Side-chain swaps in a nanobody against a bacterial DUF4336 domain-containing protein

This site on a bacterial DUF4336 domain-containing protein posed a mixed chemical problem: nonpolar side chains, which are readily buried, lay beside acidic groups and exposed backbone, which need polar partners once water is displaced. The binder was a 122-residue nanobody, numbered here sequentially rather than by an antibody scheme. All structures and all changes in binding were computed estimates, not measurements.

Target sequence: MDERARGLTTFAPGVWLATDPVRILGTHLGATMAVVELADDELLVFSPVALTPERKATVQALGTVAHLYAPNTYHFMWLAEWAAAFPEARVHGPQALGDKRPDLRLDRLHDRDPLGALSQTLDEVHIDGFLLEESVLVHRPSKTLLVADLVHNIGRPQHWWTKTYSRMMGFYDRVALSRVLRWTAFRDPAAARRSLAQLATCDFDRLVVGHGQPLENGARNALEAAYRWLPEKRALALPPPRVSRRSYCG

Starting nanobody: EVQLLESGGGEVQPGGSLRLSCAASGFTASRWAMSWYRQAPGKQREWVSVIHKRGGIYYAESVKGRFTISRDNAKNTLYLQMSSLRAEDTAVYYCTSVDTSYTPGSELGFYWGQGTLVTVKP

Computed backbone of the complex, before any changes:
Amino acid sequence: MDERARGLTTFAPGVWLATDPVRILGTHLGATMAVVELADDELLVFSPVALTPERKATVQALGTVAHLYAPNTYHFMWLAEWAAAFPEARVHGPQALGDKRPDLRLDRLHDRDPLGALSQTLDEVHIDGFLLEESVLVHRPSKTLLVADLVHNIGRPQHWWTKTYSRMMGFYDRVALSRVLRWTAFRDPAAARRSLAQLATCDFDRLVVGHGQPLENGARNALEAAYRWLPEKRALALPPPRVSRRSYCG
Amino acid sequence: EVQLLESGGGEVQPGGSLRLSCAASGFTASRWAMSWYRQAPGKQREWVSVIHKRGGIYYAESVKGRFTISRDNAKNTLYLQMSSLRAEDTAVYYCTSVDTSYTPGSELGFYWGQGTLVTVKP
């Protein structure tokens, strides 16, 4: 496994990826950032990884970094350095991240505030009832769904412990959520299922995940399979969605 | 083969002007993003200016109002017109380009020239 930070790679029209190595419980899991093209030469950086000189030069050449996006309460490690390098960029994150790190500037709360002009290019769905307070994006021009921890796609890892761990947790060679996350991460599984139903109305076929390999096609079927285990029964009455535009994807 | 060749560096007095050129070959300059970077002695390389593939032009705050980036498509050449030069502008200046062509799975091609030295005498 290559341990050095890598530059950006092309994934889809207007979508570029960078992956850093990360180790969780001795496993070799990658952390993936997505850079997506918006209108007017603007870029959104989803789930930033380390800001190397090569990455900085490349994103500045691709467009204006106008948005930095922390998709949940865990994918924010590098957010401050990106915000310092691009001080005019708007920083997006969940309310809970603002509570956890009041020192971080958050210009928009993706679980509270409307998407605004970004809805011209993106659909946004906040996953209610998910402990990590994750919001996901669909980049409509490329039909690409961007997630952080909603699903993983580790594939067939070569490292022996990563292979053993992924088999034990149920995501070896499949798009899935680890057994630990299934059991621990959903405060309200019925609310999460409603959010996933809203996401299913969006137009996507590609998938970028925070950990593992992206999918160039078949993203809808993979997401549906990954979440077949959620209860279908309504639990308690759900609060209205926090993002005013998420109920319709076109 | 992509090649970038900078020229036009030299010594200049404070307040003076220079025009840097970057002759590009192996690609059509108007179709790729092109940038200027500089590296002062003992410091990290820093971004100076960019022309995006769609023609948007941007500058670092330290040079805004004093430097002008431009591109001559007929000559496949990027320029940096520097004016009101200061001692702090002393650096090796590098031309860069980024291949923004869509090829799934490919790492983006980021290319550097060899640099041209600009010295602003005290």

In the starting design, the first reference, CDR3 residues G105, S106 and L108 paired their backbone with that of target T10 and L8. Binder A33, V98 and T100 covered target A61 and L62 on a helix, while K53 and R54 of CDR2 formed salt bridges with target E37.

The first mutant combined H52N and F110I. In CDR2, H52 had hydrogen-bonded to the backbone of target Q60 and rested on G63; in CDR3, F110 had covered target A57 and T58. Assessed against the target, the mutant gained predicted affinity and became the reference. Binder N52 and Y58 now hydrogen-bonded to target D41, while I110 only grazed target A57. Engaging the carboxylate may have helped, although neither swap was tested alone.

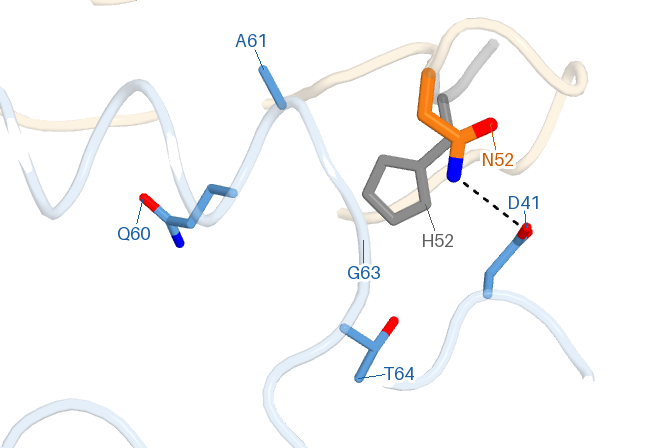
H52N, with the old side chain gray, the new one orange and target D41, Q60, A61, G63 and T64 blue. These views use one predicted model apiece and draw its polar contacts as dashes; the text follows the consensus of the predictions, so the two can differ.

R54Y and T100E replaced an arginine salt-bridged to target E37 and D41 and a CDR3 threonine lying against target L62. The computed outcome was a large loss of engagement, and the reference was kept. No reliable pose emerged. Removing a positive charge beside acids or placing a carboxylate against a leucine could each have been costly.

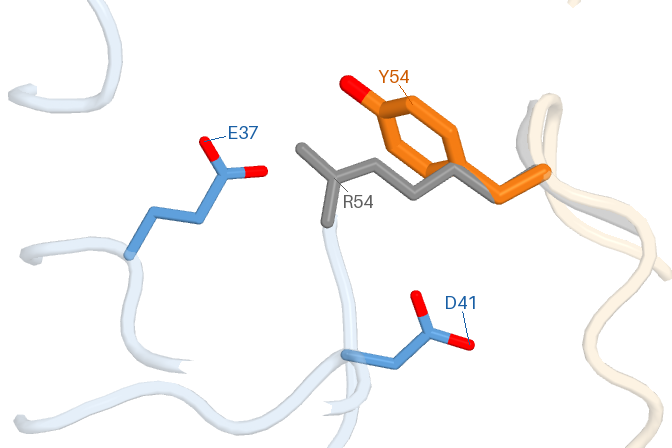
R54Y overlaid on the reference pose, with target E37 and D41.

G56E and I110F altered a CDR2 glycine that brushed target D41 and the isoleucine near target A57. Of the two designs, the reference was by far the better predicted binder. The mutant could not be placed with confidence. Repulsion between binder E56 and target D41 was plausible, but the restored phenylalanine may also have contributed.

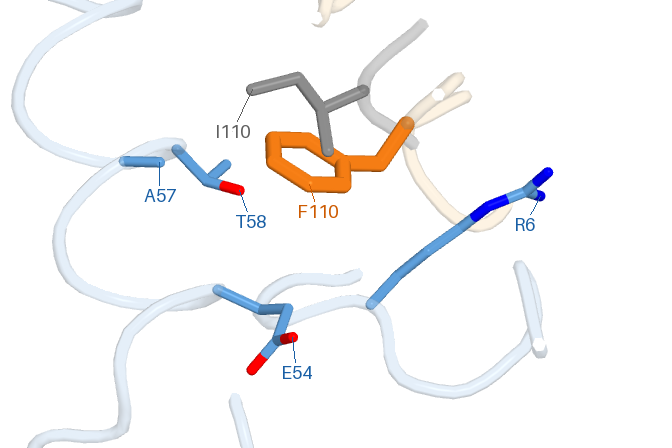
I110F, with target R6, E54, A57 and T58.

P104Q and L108K both lay in CDR3, where P104 had skimmed target T10 and L108 had pressed its side chain against target W16 and L62. Interaction was predicted to be strongly disfavoured, and the swaps were dropped. Without a dependable pose, the cause could only be inferred: lysine brought charge to a nonpolar patch, and losing proline may have loosened the loop.

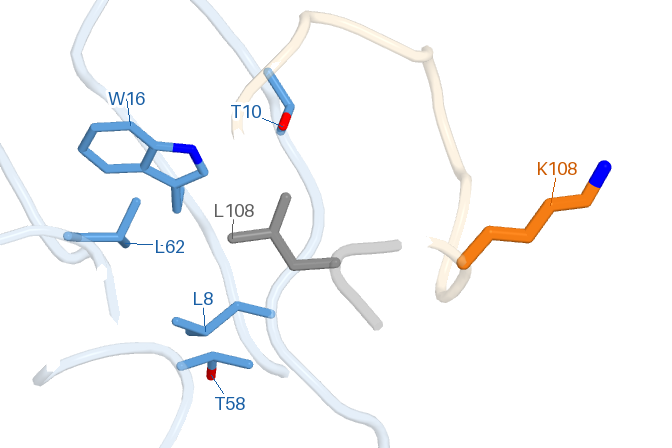
L108K overlaid on the reference pose, with target L8, T10, W16, T58 and L62.

E107H and L108D changed the same leucine and its neighbour, which had hydrogen-bonded to the backbone of target G7 while lying near the like-charged target E54. In the calculations, the pair appeared to compromise binding severely. No credible pose was found. Any relief of repulsion was probably outweighed by the cost of an aspartate on nonpolar surface.

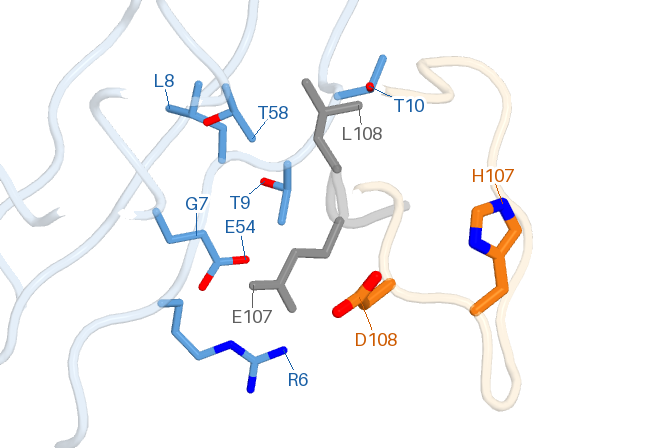
L108D and E107H overlaid on the reference pose, with target R6 through T10, E54 and T58.

In CDR2, V50M and N52K replaced a valine in marginal contact with target Q60 and A61 and the asparagine bonded to target D41. This mutant showed a large loss in predicted affinity. M50 settled against target Q60 and A61, and K52 touched target D41 and G63 and hydrogen-bonded to T64. However, binder W47, Y58 and E107 lost their respective interactions with target Q60, D41 and G7, suggesting that the longer side chains gained contacts by disturbing better ones.

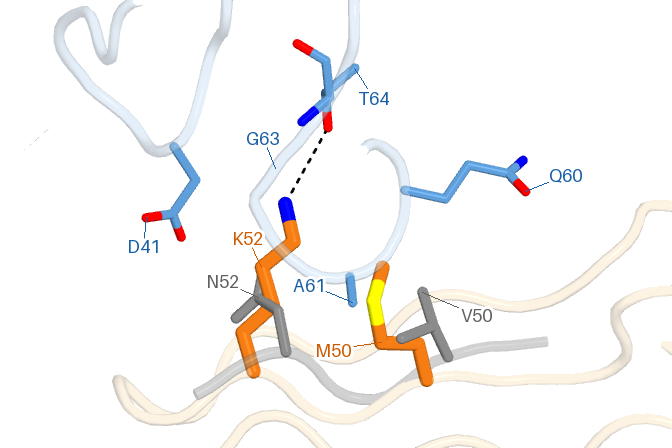
N52K and V50M, with target D41, Q60, A61, G63 and T64.

S106T and I110Y changed a serine backbone-paired with target T10 and the isoleucine grazing target A57. The modelled result was a steep decline in engagement. T106 kept the pairing and Y110 made only slight contact with target A57 and T58, while binder E107 lost both its bond to target G7 and its proximity to target E54. Added bulk at either position may have displaced the loop.

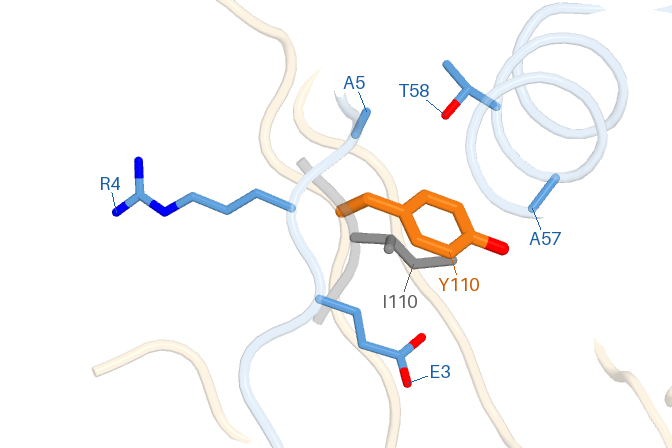
I110Y, with target E3, R4, A5, A57 and T58.

Y102R and L108W replaced a CDR3 tyrosine spread over target T10, A12 and P13 and the leucine on target W16 and L62. Between mutant and reference, the prediction heavily favoured the reference. The mutant's placement was uncertain. Tryptophan, though nonpolar, may have been too large, and arginine may have substituted poorly for the tyrosine ring.

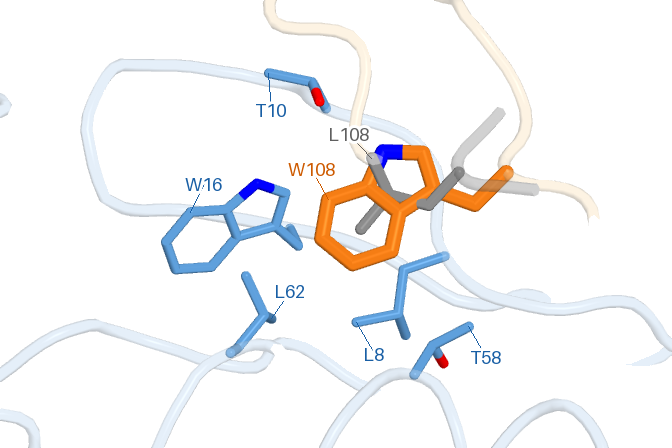
L108W, with target L8, T10, W16, T58 and L62.

Y58L and V98Y exchanged the CDR2 tyrosine bonded to target D41 and the CDR3 valine resting on target A61. Interaction was expected to be much less favourable, so the reference stood. No trustworthy pose resulted. Leucine could not supply the hydrogen bond, and a ring at binder position 98 may have crowded the helix.

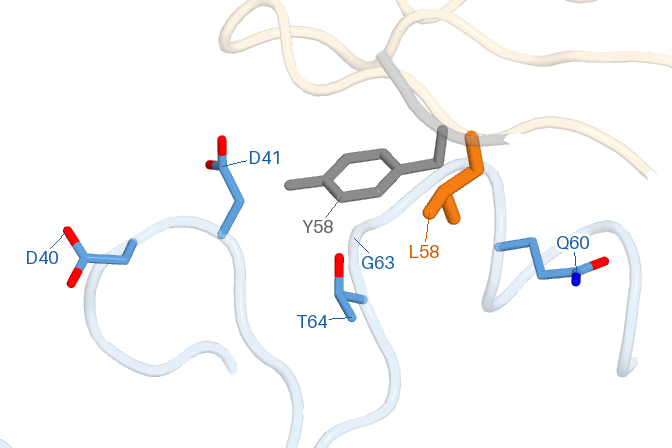
Y58L, with target D40, D41, Q60, G63 and T64.

T103R and G109Y changed a CDR3 threonine that grazed target T10 and a glycine with no persistent target contact. The pair appeared to boost computed binding and was carried forward in the new reference. R103 still only grazed target T10, and Y109 found no steady partner, so their contacts did not explain the gain. An indirect effect on loop shape was possible, since binder I110 now sat against target E54, A57 and T58.

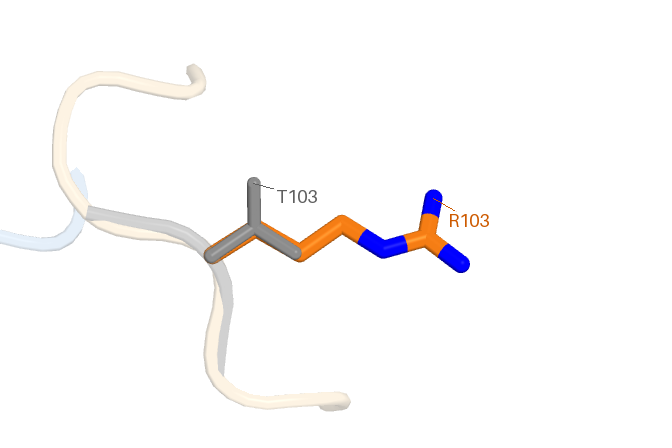
T103R, with no target residue close enough to be drawn.

T100S and I110Y replaced the threonine on target L62 and that newly seated isoleucine. Against the target, the mutant lost much of its predicted affinity. S100 only skimmed target W16 and L62, while Y110 lay on target A5 and hydrogen-bonded to T58. Despite gains that included a salt bridge from binder R45 to target E3, binder Y37 lost its contact with target A57, and binder K53 those with target W16 and A61. The smaller serine or the larger ring may have unsettled the fit along the helix.

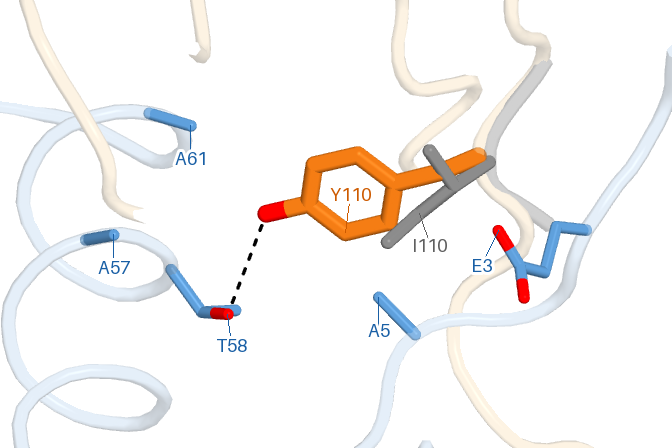
I110Y, with the earlier binder overlaid on the new pose beside target E3, A5, A57, T58 and A61.

R31S and I110E altered a CDR1 arginine lacking steady target contact and, again, the isoleucine on the helix. The predicted effect on engagement was a large loss. The pose shifted, with E110 forming a salt bridge to target R6 and a backbone bond to target R4, while S31 stayed unengaged. Binder Y37, W47 and K53 left target A57, Q60 and W16, respectively. The new polar contacts apparently did not repay the lost packing.

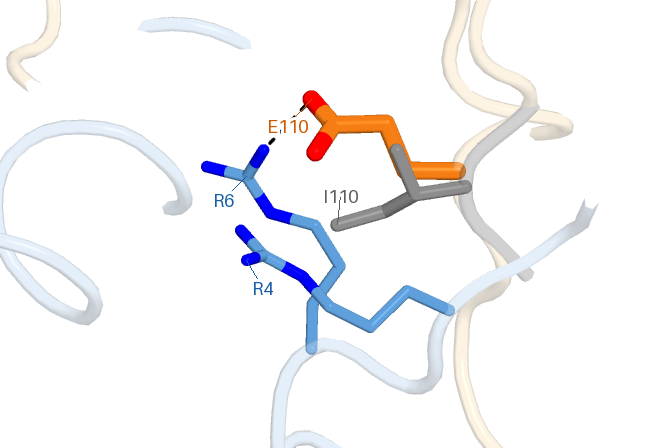
I110E, with the earlier binder overlaid on the new pose beside target R4 and R6.

R54K and T100V replaced the arginine contacting target E37 and D41 and the threonine on target L62. Neither design was clearly the better predicted binder, and the reference was retained. K54 touched both acids without the salt bridge, and V100 still rested on target L62. This suggested that the bridge was dispensable with a cation still present, and that branched shape mattered more than the hydroxyl at binder position 100, although opposing effects could have cancelled.

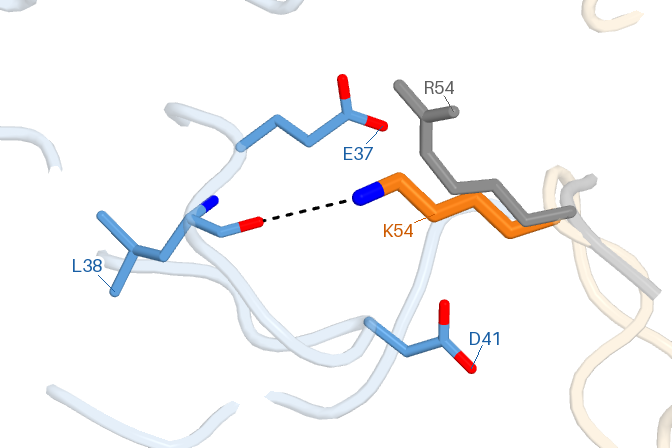
R54K, with target E37, L38 and D41.

G105T and I110F changed the glycine backbone-paired with target T10 and the isoleucine on target E54, A57 and T58. Interaction was computed to be strongly disfavoured. T105 lost the pairing and merely brushed target T10 and E216, while F110 lay on target A5 and A57. Contacts formed near the target's N terminus, but binder K53 lost its hold on target W16, E37 and A61. Threonine may have restricted a turn that suited glycine, or the ring may have shifted the loop.

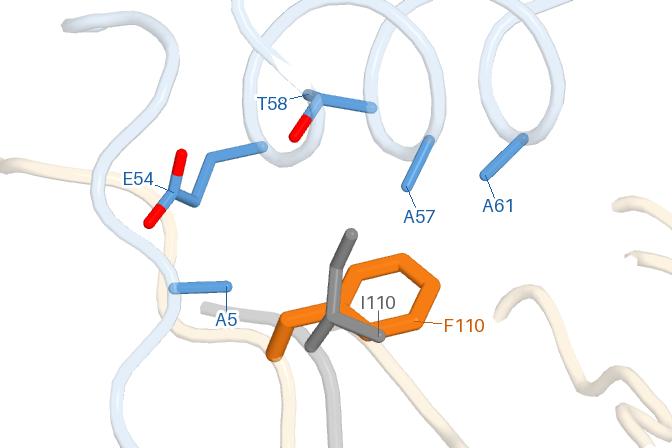
I110F, with target A5, E54, A57, T58 and A61.

The best design overall carried H52N, T103R, G109Y and F110I. It was predicted to bind far better than the start, with a confidently modelled interface.

Final nanobody: EVQLLESGGGEVQPGGSLRLSCAASGFTASRWAMSWYRQAPGKQREWVSVINKRGGIYYAESVKGRFTISRDNAKNTLYLQMSSLRAEDTAVYYCTSVDTSYRPGSELYIYWGQGTLVTVKP

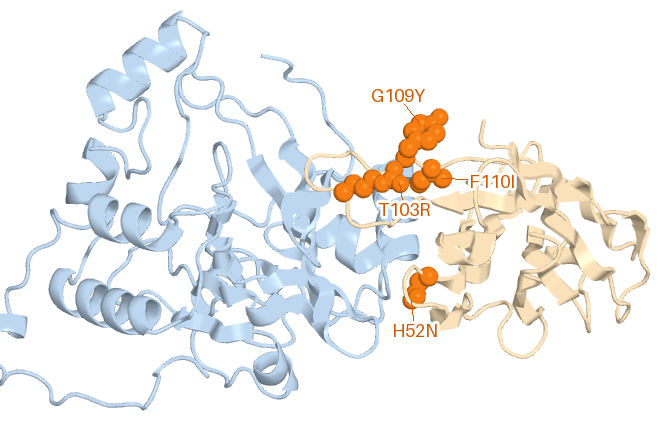
The final complex, with the target pale blue, the binder pale orange and side chains differing from the start as orange spheres.

Because swaps came in pairs, preferences at single positions remained inferences. The predictions favoured a CDR3 whose G105, S106 and L108 backbone paired with target T10 and L8, with Y102 covering target A12 and P13 and E107 meeting target R6 and G7. They favoured medium-sized aliphatic side chains against the helix and its surroundings: leucine at binder position 108 on target W16 and L62, isoleucine at 110 on target A57 and T58, and valine at 98, with threonine or valine at 100. Target E37 and D41 were best met by cations at binder positions 53 and 54 and neutral hydrogen-bond donors at 52 and 58, although only the Y58 bond persisted from the latter pair. Binder R103 and Y109 were favoured together for unclear reasons. The predictions argued against charge or rings at binder positions 108 and 110, added acids near the target's own, and longer side chains that won new contacts at the expense of established ones.